# A nanobody against a CinA C-terminal domain

The target is a CinA C-terminal domain-containing protein. The nanobody covers a surface built from helices, loops and short stretches of strand, where charged side chains lie among hydrophobic ones.

Target sequence: MKTYSDIPEIVISKLLTAHRCTISVAESCTGGRIMDKLTNIPGSSDYFMGGVVAYSNEAKIRLLGVDESTLREHGAVSHAVAVEMARGVREKFVTDIGVSTTGIAGPTGGTSTKPVGLVYIGLSTPDFDTAYEFRFDGGRWLIKEHASIVAIQKVIEYLSTK

Starting nanobody: DVQLVESGGGLVQAGGSLRLSCAASGFTFSGRVIYWGRQAPGKGREWVSGIGWTGRQTYYASSVKGRFTISRDNAKNTLYLQMNNLKPEDTALYYCATNWLPVAFGRRDPKYWGQGTQVTVSS

A model of the two together, with the target as the first chain:
Amino acid sequence: MKTYSDIPEIVISKLLTAHRCTISVAESCTGGRIMDKLTNIPGSSDYFMGGVVAYSNEAKIRLLGVDESTLREHGAVSHAVAVEMARGVREKFVTDIGVSTTGIAGPTGGTSTKPVGLVYIGLSTPDFDTAYEFRFDGGRWLIKEHASIVAIQKVIEYLSTK
Amino acid sequence: DVQLVESGGGLVQAGGSLRLSCAASGFTFSGRVIYWGRQAPGKGREWVSGIGWTGRQTYYASSVKGRFTISRDNAKNTLYLQMNNLKPEDTALYYCATNWLPVAFGRRDPKYWGQGTQVTVSS
């Protein structure tokens, strides 16, 4: 059973405030859910500077500076694009941390190599840029929800090692 | 450990100029937003200027806009503040800082700041 202290958006708010770190968010498959969760916390404007929902490849290029060749070579649902999305939003909002999601929420859009439920979560920090690959279950709604929670948890993990 | 060391302060007549430097060590300087702050005698901490980690975005308090220029050299891990047309009200201890919440300036201190360099502007 999770306690009050386990609620991701409360935990991240305390860590961002304690470290005096700002965050921005680039969402594709999660559709704004991460930003919604962050803004549920009163005072979140202290650390949450904003974000972009980039639901098309053109939006990823124009708003986040994702390289068109990276999209051509790796596709939108990839480690490389997740990294570029996180880096791009971090630069656009001039924040300490940028986090991104790109993936296939379904029910369609999957392939044998990139199935429904595949989501990459990008993380750009002063120390490194990377992305994490996940396979979520439970249909479109739950895939979006779980990806959003895990994205917040990855930022929590980073801040907890500082 | 994060270290921030300011230099370049001094005594200058009103209308004069100074260039402050901040040498940074103990962290990835090129990946962080860095700020200048100041504190006049008997007054609270005031945000002065900020610069994004690439150097392309700069921000200034209204009291210094047009007179001060923030810049950074990521290869040298150094932050600069060029101060022109100095006024007696610019007299303060100037320090560089990182990890400062921008909407919380004045309500929260930065997590890291240096000891500062004194700027004194005489009339």
């Amino acid at each position: 059973m999770k306690t009050y202290s386990d609620i991701p958006e409360i935990v991240i708010s305390k860590l961002l405030t304690a470290h005096r770190c700002t965050i921005s968010v680039a969402e594709s498959c999660t559709g704004g859910r991460i930003m919604d969760k962050l803004t549920n916390i009163p005072g979140s404007s202290d650390y949450f500077m904003g974000g972009v929902v980039a639901y098309s490849n053109e939006a990823k290029i124009r708003l986040l500076g994702v390289d068109e060749s990276t999209l051509r070579e790796h596709g939108a649902v990839s480690h490389a694009v997740a990294v570029e999305m996180a880096r791009g939003v971090r630069e656009k909002f001039v924040t300490d941390i940028g986090v991104s999601t790109t993936g296939i929420a379904g029910p369609t859009g999957g392939t044998s190599t990139k199935p429904v439920g595949l989501v990459y979560i990008g993380l750009s920090t002063p120390d490194f840029d990377t992305a994490y690959e996940f396979r979520f279950d439970g249909g479109r709604w739950l895939i979006k929800e779980h990806a959003s929670i895990v994205a917040i948890q990855k930022v929590i993990e980073y801040l907890s090692t500082k | 450990d994060v270290q921030l060391v300011e230099s370049g302060g001094g005594l200058v007549q009103a209308g004069g100029s100074l260039r402050l430097s901040c040498a940074a060590s103990g962290f990835t300087f090129s990946g962080r937003v860095i700020y200048w702050g100041r504190q006049a005698p008997g007054k609270g901490r005031e945000w002065v200027s900020g610069i994004g980690w690439t150097g392309r975005q700069t921000y200034y308090a209204s009291s210094v806009k047009g007179r001060f220029t923030i810049s950074r050299d990521n290869a040298k891990n150094t932050l600069y503040l060029q101060m022109n047309n100095l006024k007696p009200e610019d007299t303060a201890l100037y320090y560089c800082a990182t990890n400062w919440l921008p909407v919380a300036f004045g309500r929260r201190d930065p997590k890291y700041w240096g000891q500062g360099t004194q700027v004194t502007v005489s009339s």

All structures and outcomes here are computed, and none is measured in a laboratory. Numbering runs sequentially along each chain and follows no antibody scheme. Substitutions are always in the nanobody, and each variant is built on and compared with the template, the best design so far.

## CDR3 and CDR2

Q: What do R107P and D109Y do to CDR3?

A: The pair underperforms badly in silico. In the template, R107 forms a salt bridge with target D46, and the backbone of D109 hydrogen-bonds to target R20. The variant has no reliable modelled placement. Proline removes the charge and may distort the loop, but tyrosine could share the blame.

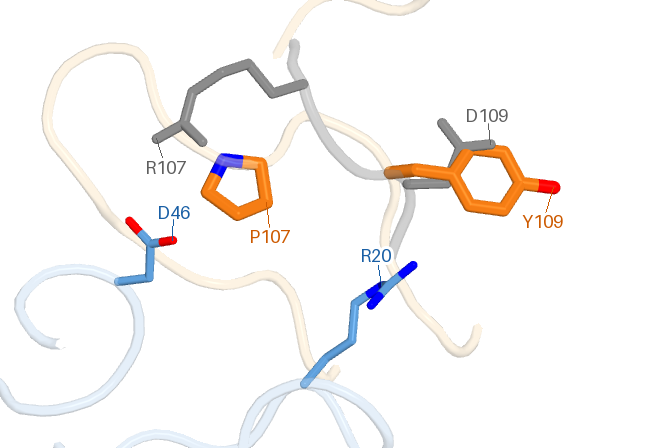
R107P and D109Y beside target R20 and D46, with old side chains gray, new ones orange and target residues blue. These views use one predicted model apiece and draw its polar contacts as dashes; some don't hold up in repeat predictions, and the text doesn't count them.

Q: How does T54S in CDR2 fare together with V103L in CDR3?

A: It outperforms the start in silico and becomes the template. T54 only grazes target E91, whereas S54 hydrogen-bonds to it. Position 103 moves from target D46 to M49, a more natural partner for a hydrophobic side chain. Elsewhere, binder W100 gains a backbone hydrogen bond with target R20, and binder W53 and A104 meet target R87 and D46, respectively, while binder P102 leaves target T22 and M49. Neither substitution can be credited alone.

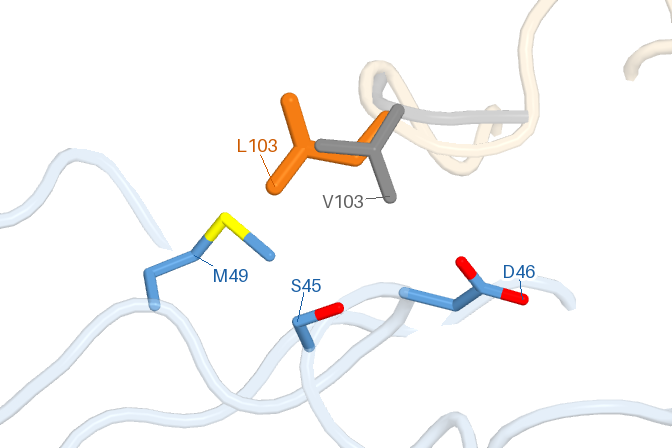
V103L with target S45, D46 and M49.

## Side chains across the three loops

Q: What happens with V33K in CDR1?

A: It is expected to hurt severely. V33 rests against target V94 and T95, and with lysine no dependable complex is predicted. A long, charged side chain probably fits poorly where a compact one covers a target valine.

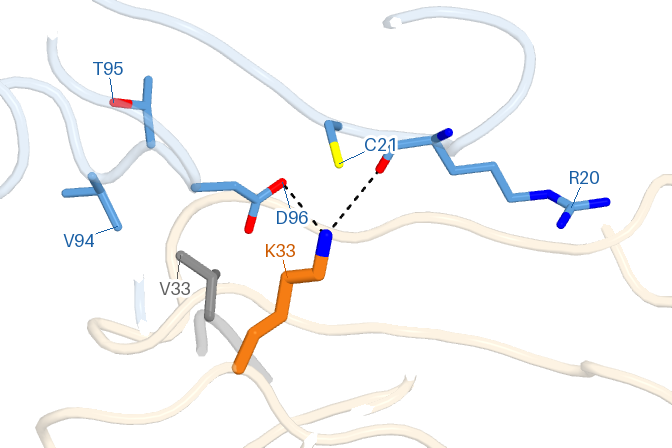
V33K near target R20, V94, T95 and D96.

Q: What about L101K with L103G in CDR3?

A: This variant falls far behind in silico. L101 lies against target R20, C21 and Y47, and L103 against target M49, while the variant's position is uncertain. Burying a charge at 101 and removing the side chain at 103 could each be costly.

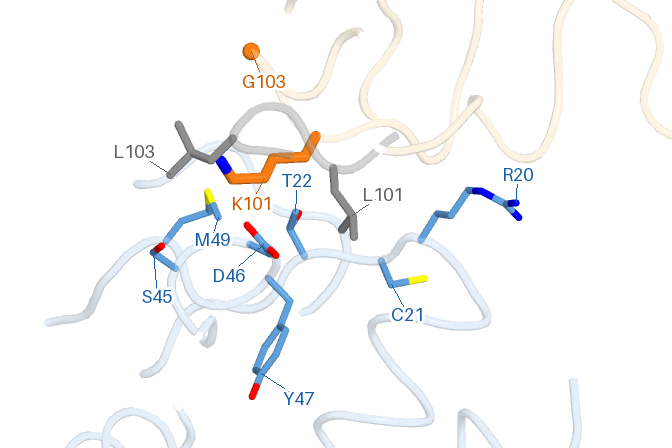
L101K and L103G with target R20, C21, Y47 and M49.

Q: How does S54G compare?

A: It underperforms by a wide margin in silico. Glycine lacks the hydroxyl that serine offers target E91, and the nanobody can no longer be placed with confidence. The missing hydrogen bond, a more flexible CDR2, or both may be responsible.

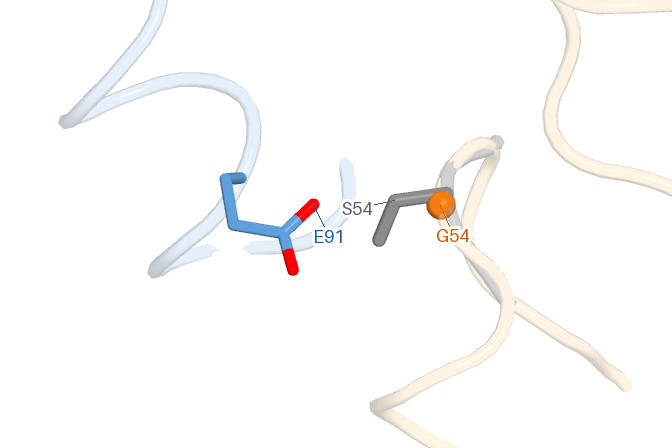
S54G laid onto the template's pose, beside target E91.

Q: What does N99H do near the start of CDR3?

A: The substitution is expected to hurt greatly. N99 hydrogen-bonds to the backbone of target H19 and leans on target R20. Histidine can also form hydrogen bonds, but its ring may not match the amide's geometry. The prediction leaves the complex unresolved.

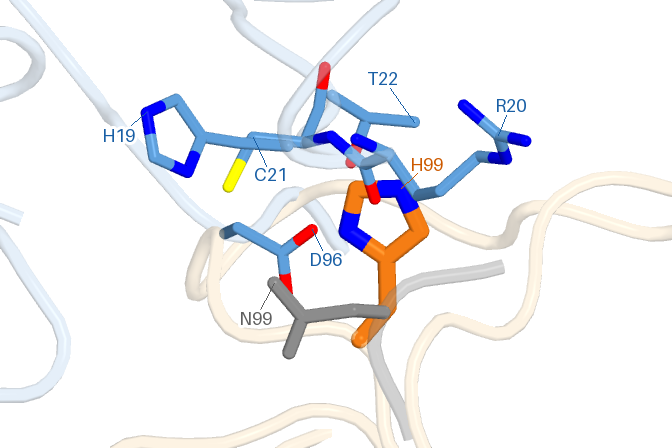
N99H overlaid on the template's pose, near target H19, R20 and C21.

## The CDR1 and CDR2 side

Q: What is the effect of G31R in CDR1?

A: It is expected to help, and it joins the template. Glycine offers only a backbone hydrogen bond to target R90. Arginine keeps that bond, hydrogen-bonds to the backbone of target T125, P126 and F128, lies against the latter two, and forms a salt bridge with target D129. Its reach and many hydrogen-bond donors appear to outweigh the nearby positive charge of R90. Binder Q57 also gains contact with target E91, and binder Y59 bonds to the backbone of target K92.

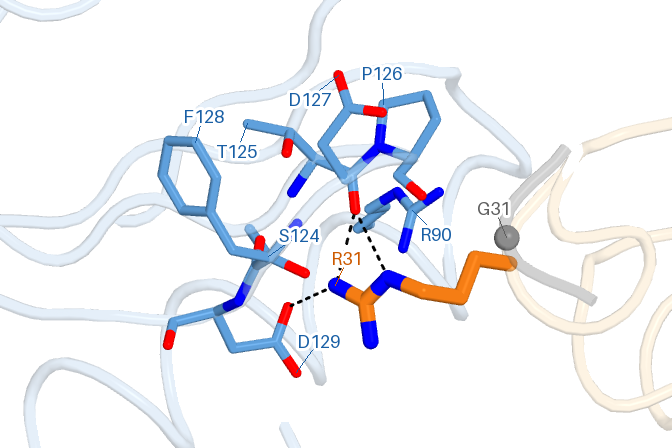
G31R with target R90, T125, P126, F128 and D129.

Q: How do W53D and R56K fare in CDR2?

A: Together they outperform the template in silico, and both are kept. W53 lies against target R90 and E91, whereas D53 forms a salt bridge with R90. K56 hardly reaches E91, giving up the salt bridge that R56 makes. Binder L101 gains contact with target D46, while the Y59 hydrogen bond and the packing of L103 on target M49 are lost. Matching an acid to a basic patch plausibly offsets the losses, though neither substitution is tested alone.

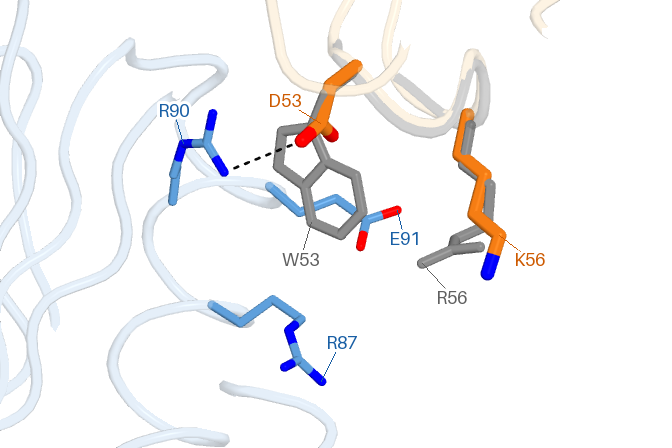
W53D and R56K beside target R87, R90 and E91.

## Along CDR3

Q: What comes of L103N with D109S?

A: The pair is expected to help and is carried forward. L103 now only brushes target S45, D46 and M49, whereas N103 hydrogen-bonds to the backbone of S45. S109 preserves the backbone bond to target R20, and binder D53 gains a salt bridge with target R87. A polar group may make better use of position 103 than a loosely packed leucine, but the credit cannot be divided.

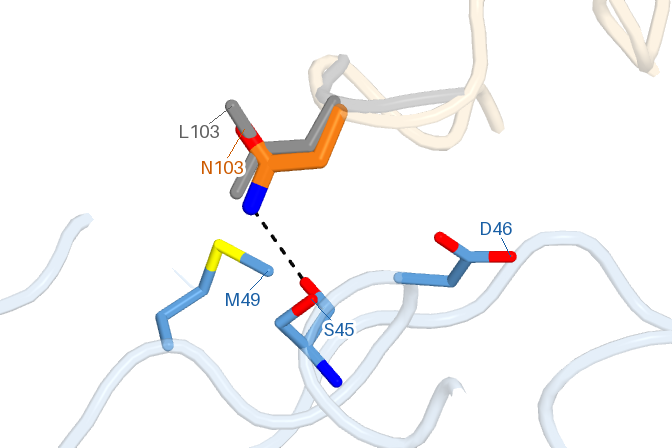
L103N near target S45, D46 and M49.

Q: How does R108K compare?

A: It performs about the same in silico, so the template keeps R108. Both side chains lie against target T17 and R20. Lysine avoids the close approach of like charges with R20, yet brings no evident advantage.

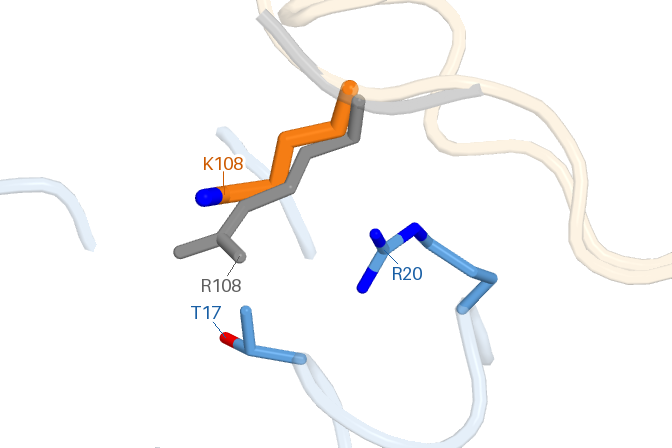
R108K beside target T17 and R20.

Q: What happens with N99L?

A: It underperforms sharply in silico. Leucine is close to asparagine in size, but its side chain cannot hydrogen-bond to the backbone of target H19, and no trustworthy arrangement emerges. Taken with N99H, this suggests that both shape and polarity matter here.

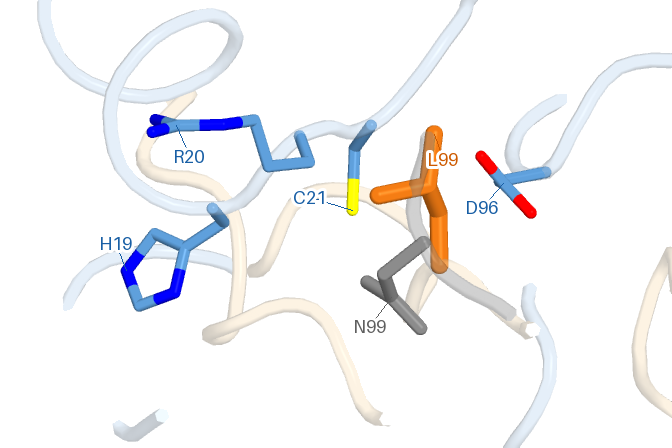
N99L superimposed on the template's pose, with target H19, R20, C21 and D96.

Q: What do L101W and S109W do?

A: They are expected to hurt a great deal. L101 touches target T17, R20, C21, D46 and Y47. W101 keeps most of these contacts, exchanging the packing on C21 for a hydrogen bond to its backbone, and W109 retains the backbone bond to R20. The contacts do not explain the drop, though the added bulk is a possible cause.

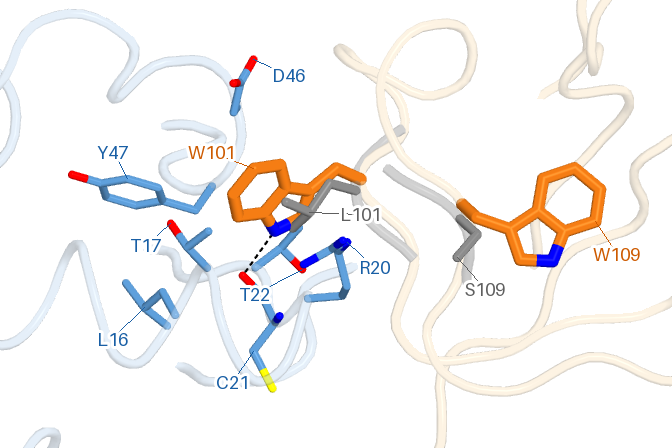
L101W and S109W among target T17, R20, C21, D46 and Y47.

Q: And L101V?

A: This variant underperforms heavily in silico. Valine touches target R20 and T22 but loses T17, C21, D46 and Y47. Binder W100 loses its backbone bond with target R20, binder R108 its packing there, and binder A104 its contact with target D46, although binder P102 regains target M49. Leucine's extra reach seems to seat the surrounding loop.

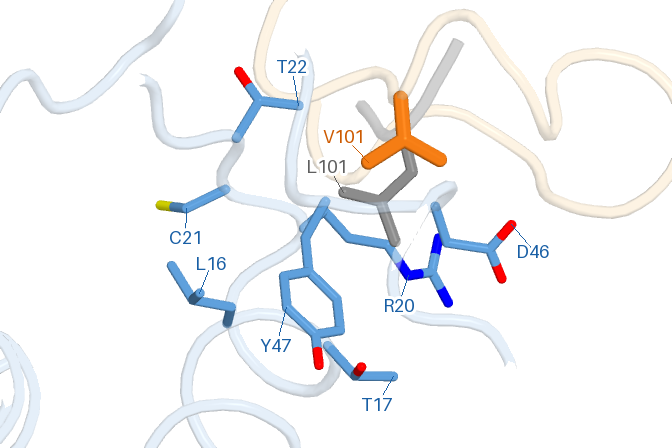
L101V with target T17, R20, C21, T22, D46 and Y47.

## Both flanks and the middle of the interface

Q: How does R31S fare alongside R108E?

A: The combination is expected to hurt badly. Serine is too short to reproduce the contacts of R31 with target T125, P126, F128 and D129, and the variant has no convincing predicted fit. Glutamate at 108 might seem suited to target R20, but its own effect cannot be read from this pair.

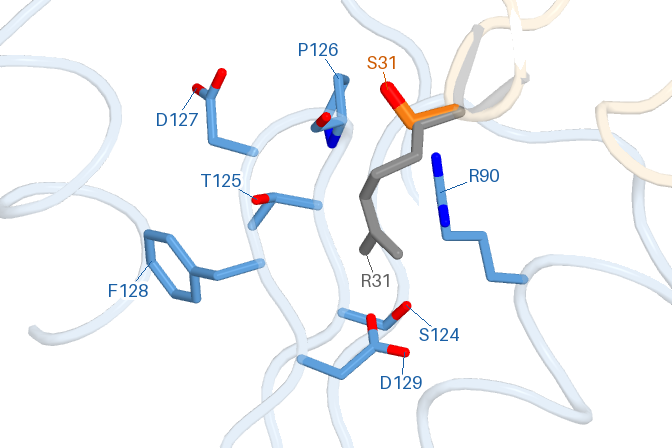
R31S laid onto the template's pose, near target R90, P126, F128 and D129.

Q: What about N99H combined with N103G?

A: It underperforms the template in silico. H99 still leans on target R20 but loses the bond to the backbone of target H19, and G103 loses the bond to target S45. Binder K111 also parts from H19, and binder R32 comes near the like charge of target K162. The lost hydrogen bonds probably contribute. The drop is milder than for N99H alone, but the templates differ, so this does not show that glycine compensates.

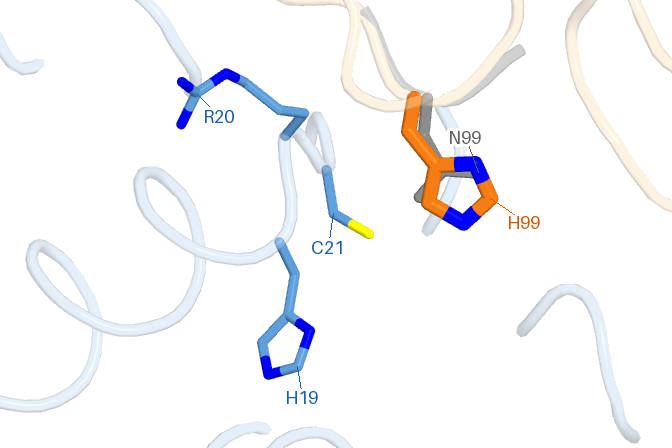
N99H beside target H19, R20 and C21.

Q: What does G52D do in CDR2?

A: It is expected to hurt severely. G52 sits just within reach of target V94, and with aspartate the nanobody's placement becomes doubtful. There may be little room for a side chain, particularly a charged one next to a hydrophobic residue.

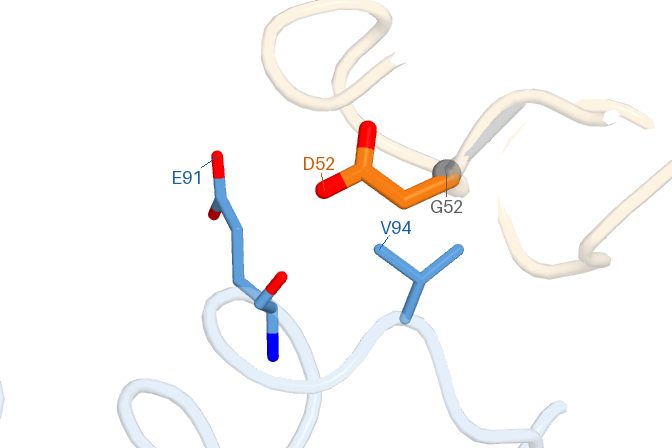
G52D overlaid on the template's pose, with target E91 and V94.

Q: How do R31Y and I51M compare?

A: In silico, they underperform by a large margin. Tyrosine cannot supply arginine's salt bridge to target D129 or its spread of hydrogen bonds, while I51 makes only marginal contact with target V94. No reliable complex is modelled. Losing R31 is a plausible cause, but methionine could also disturb CDR2.

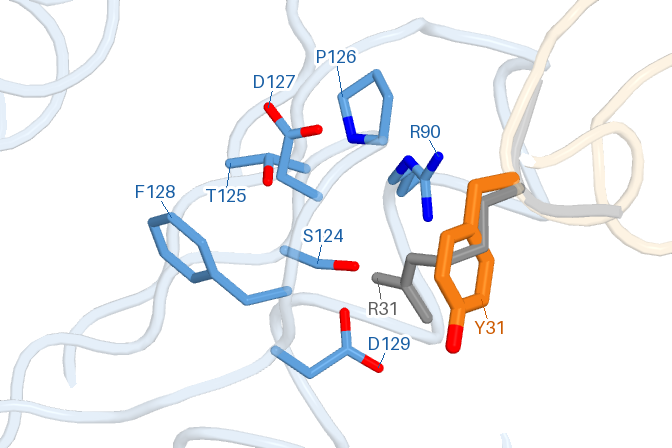
R31Y superimposed on the template's pose, near target R90, P126, F128 and D129.

## The whole interface

The highest-ranked design carries G31R, W53D, T54S, R56K, V103N and D109S. It far outperforms the start in silico, and its interface is predicted with confidence.

Its sequence: DVQLVESGGGLVQAGGSLRLSCAASGFTFSRRVIYWGRQAPGKGREWVSGIGDSGKQTYYASSVKGRFTISRDNAKNTLYLQMNNLKPEDTALYYCATNWLPNAFGRRSPKYWGQGTQVTVSS

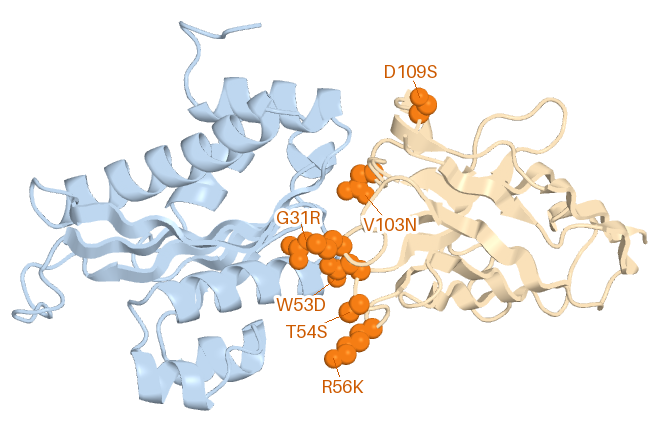
The whole complex, with the target pale blue, the nanobody pale orange and side chains that differ from the start as orange spheres.

In CDR1, the predictions favor arginine at 31, reaching the target from T125 to D129, and a compact hydrophobic residue at 33 against target V94. In CDR2, they favor glycine at 52 and serine at 54 facing target E91. Aspartate at 53, tested only with K56, pairs with target R87 and R90.

In CDR3, they favor asparagine at 99 for the backbone of target H19, and leucine at 101 between target R20 and Y47. Asparagine at 103, tested only with S109, reaches the backbone of target S45. The favored design also keeps R107 paired with target D46, K111 against target H19, and backbone bonds from 100 and 109 to target R20. Position 108 accepts arginine or lysine.

The predictions argue against lysine at 33 or aspartate at 52 beside target V94, glycine at 54, histidine or leucine at 99, and a shorter side chain at 101. Paired substitutions also suggest avoiding charge or extra bulk at 101, proline at 107, and replacement of R31 by serine or tyrosine.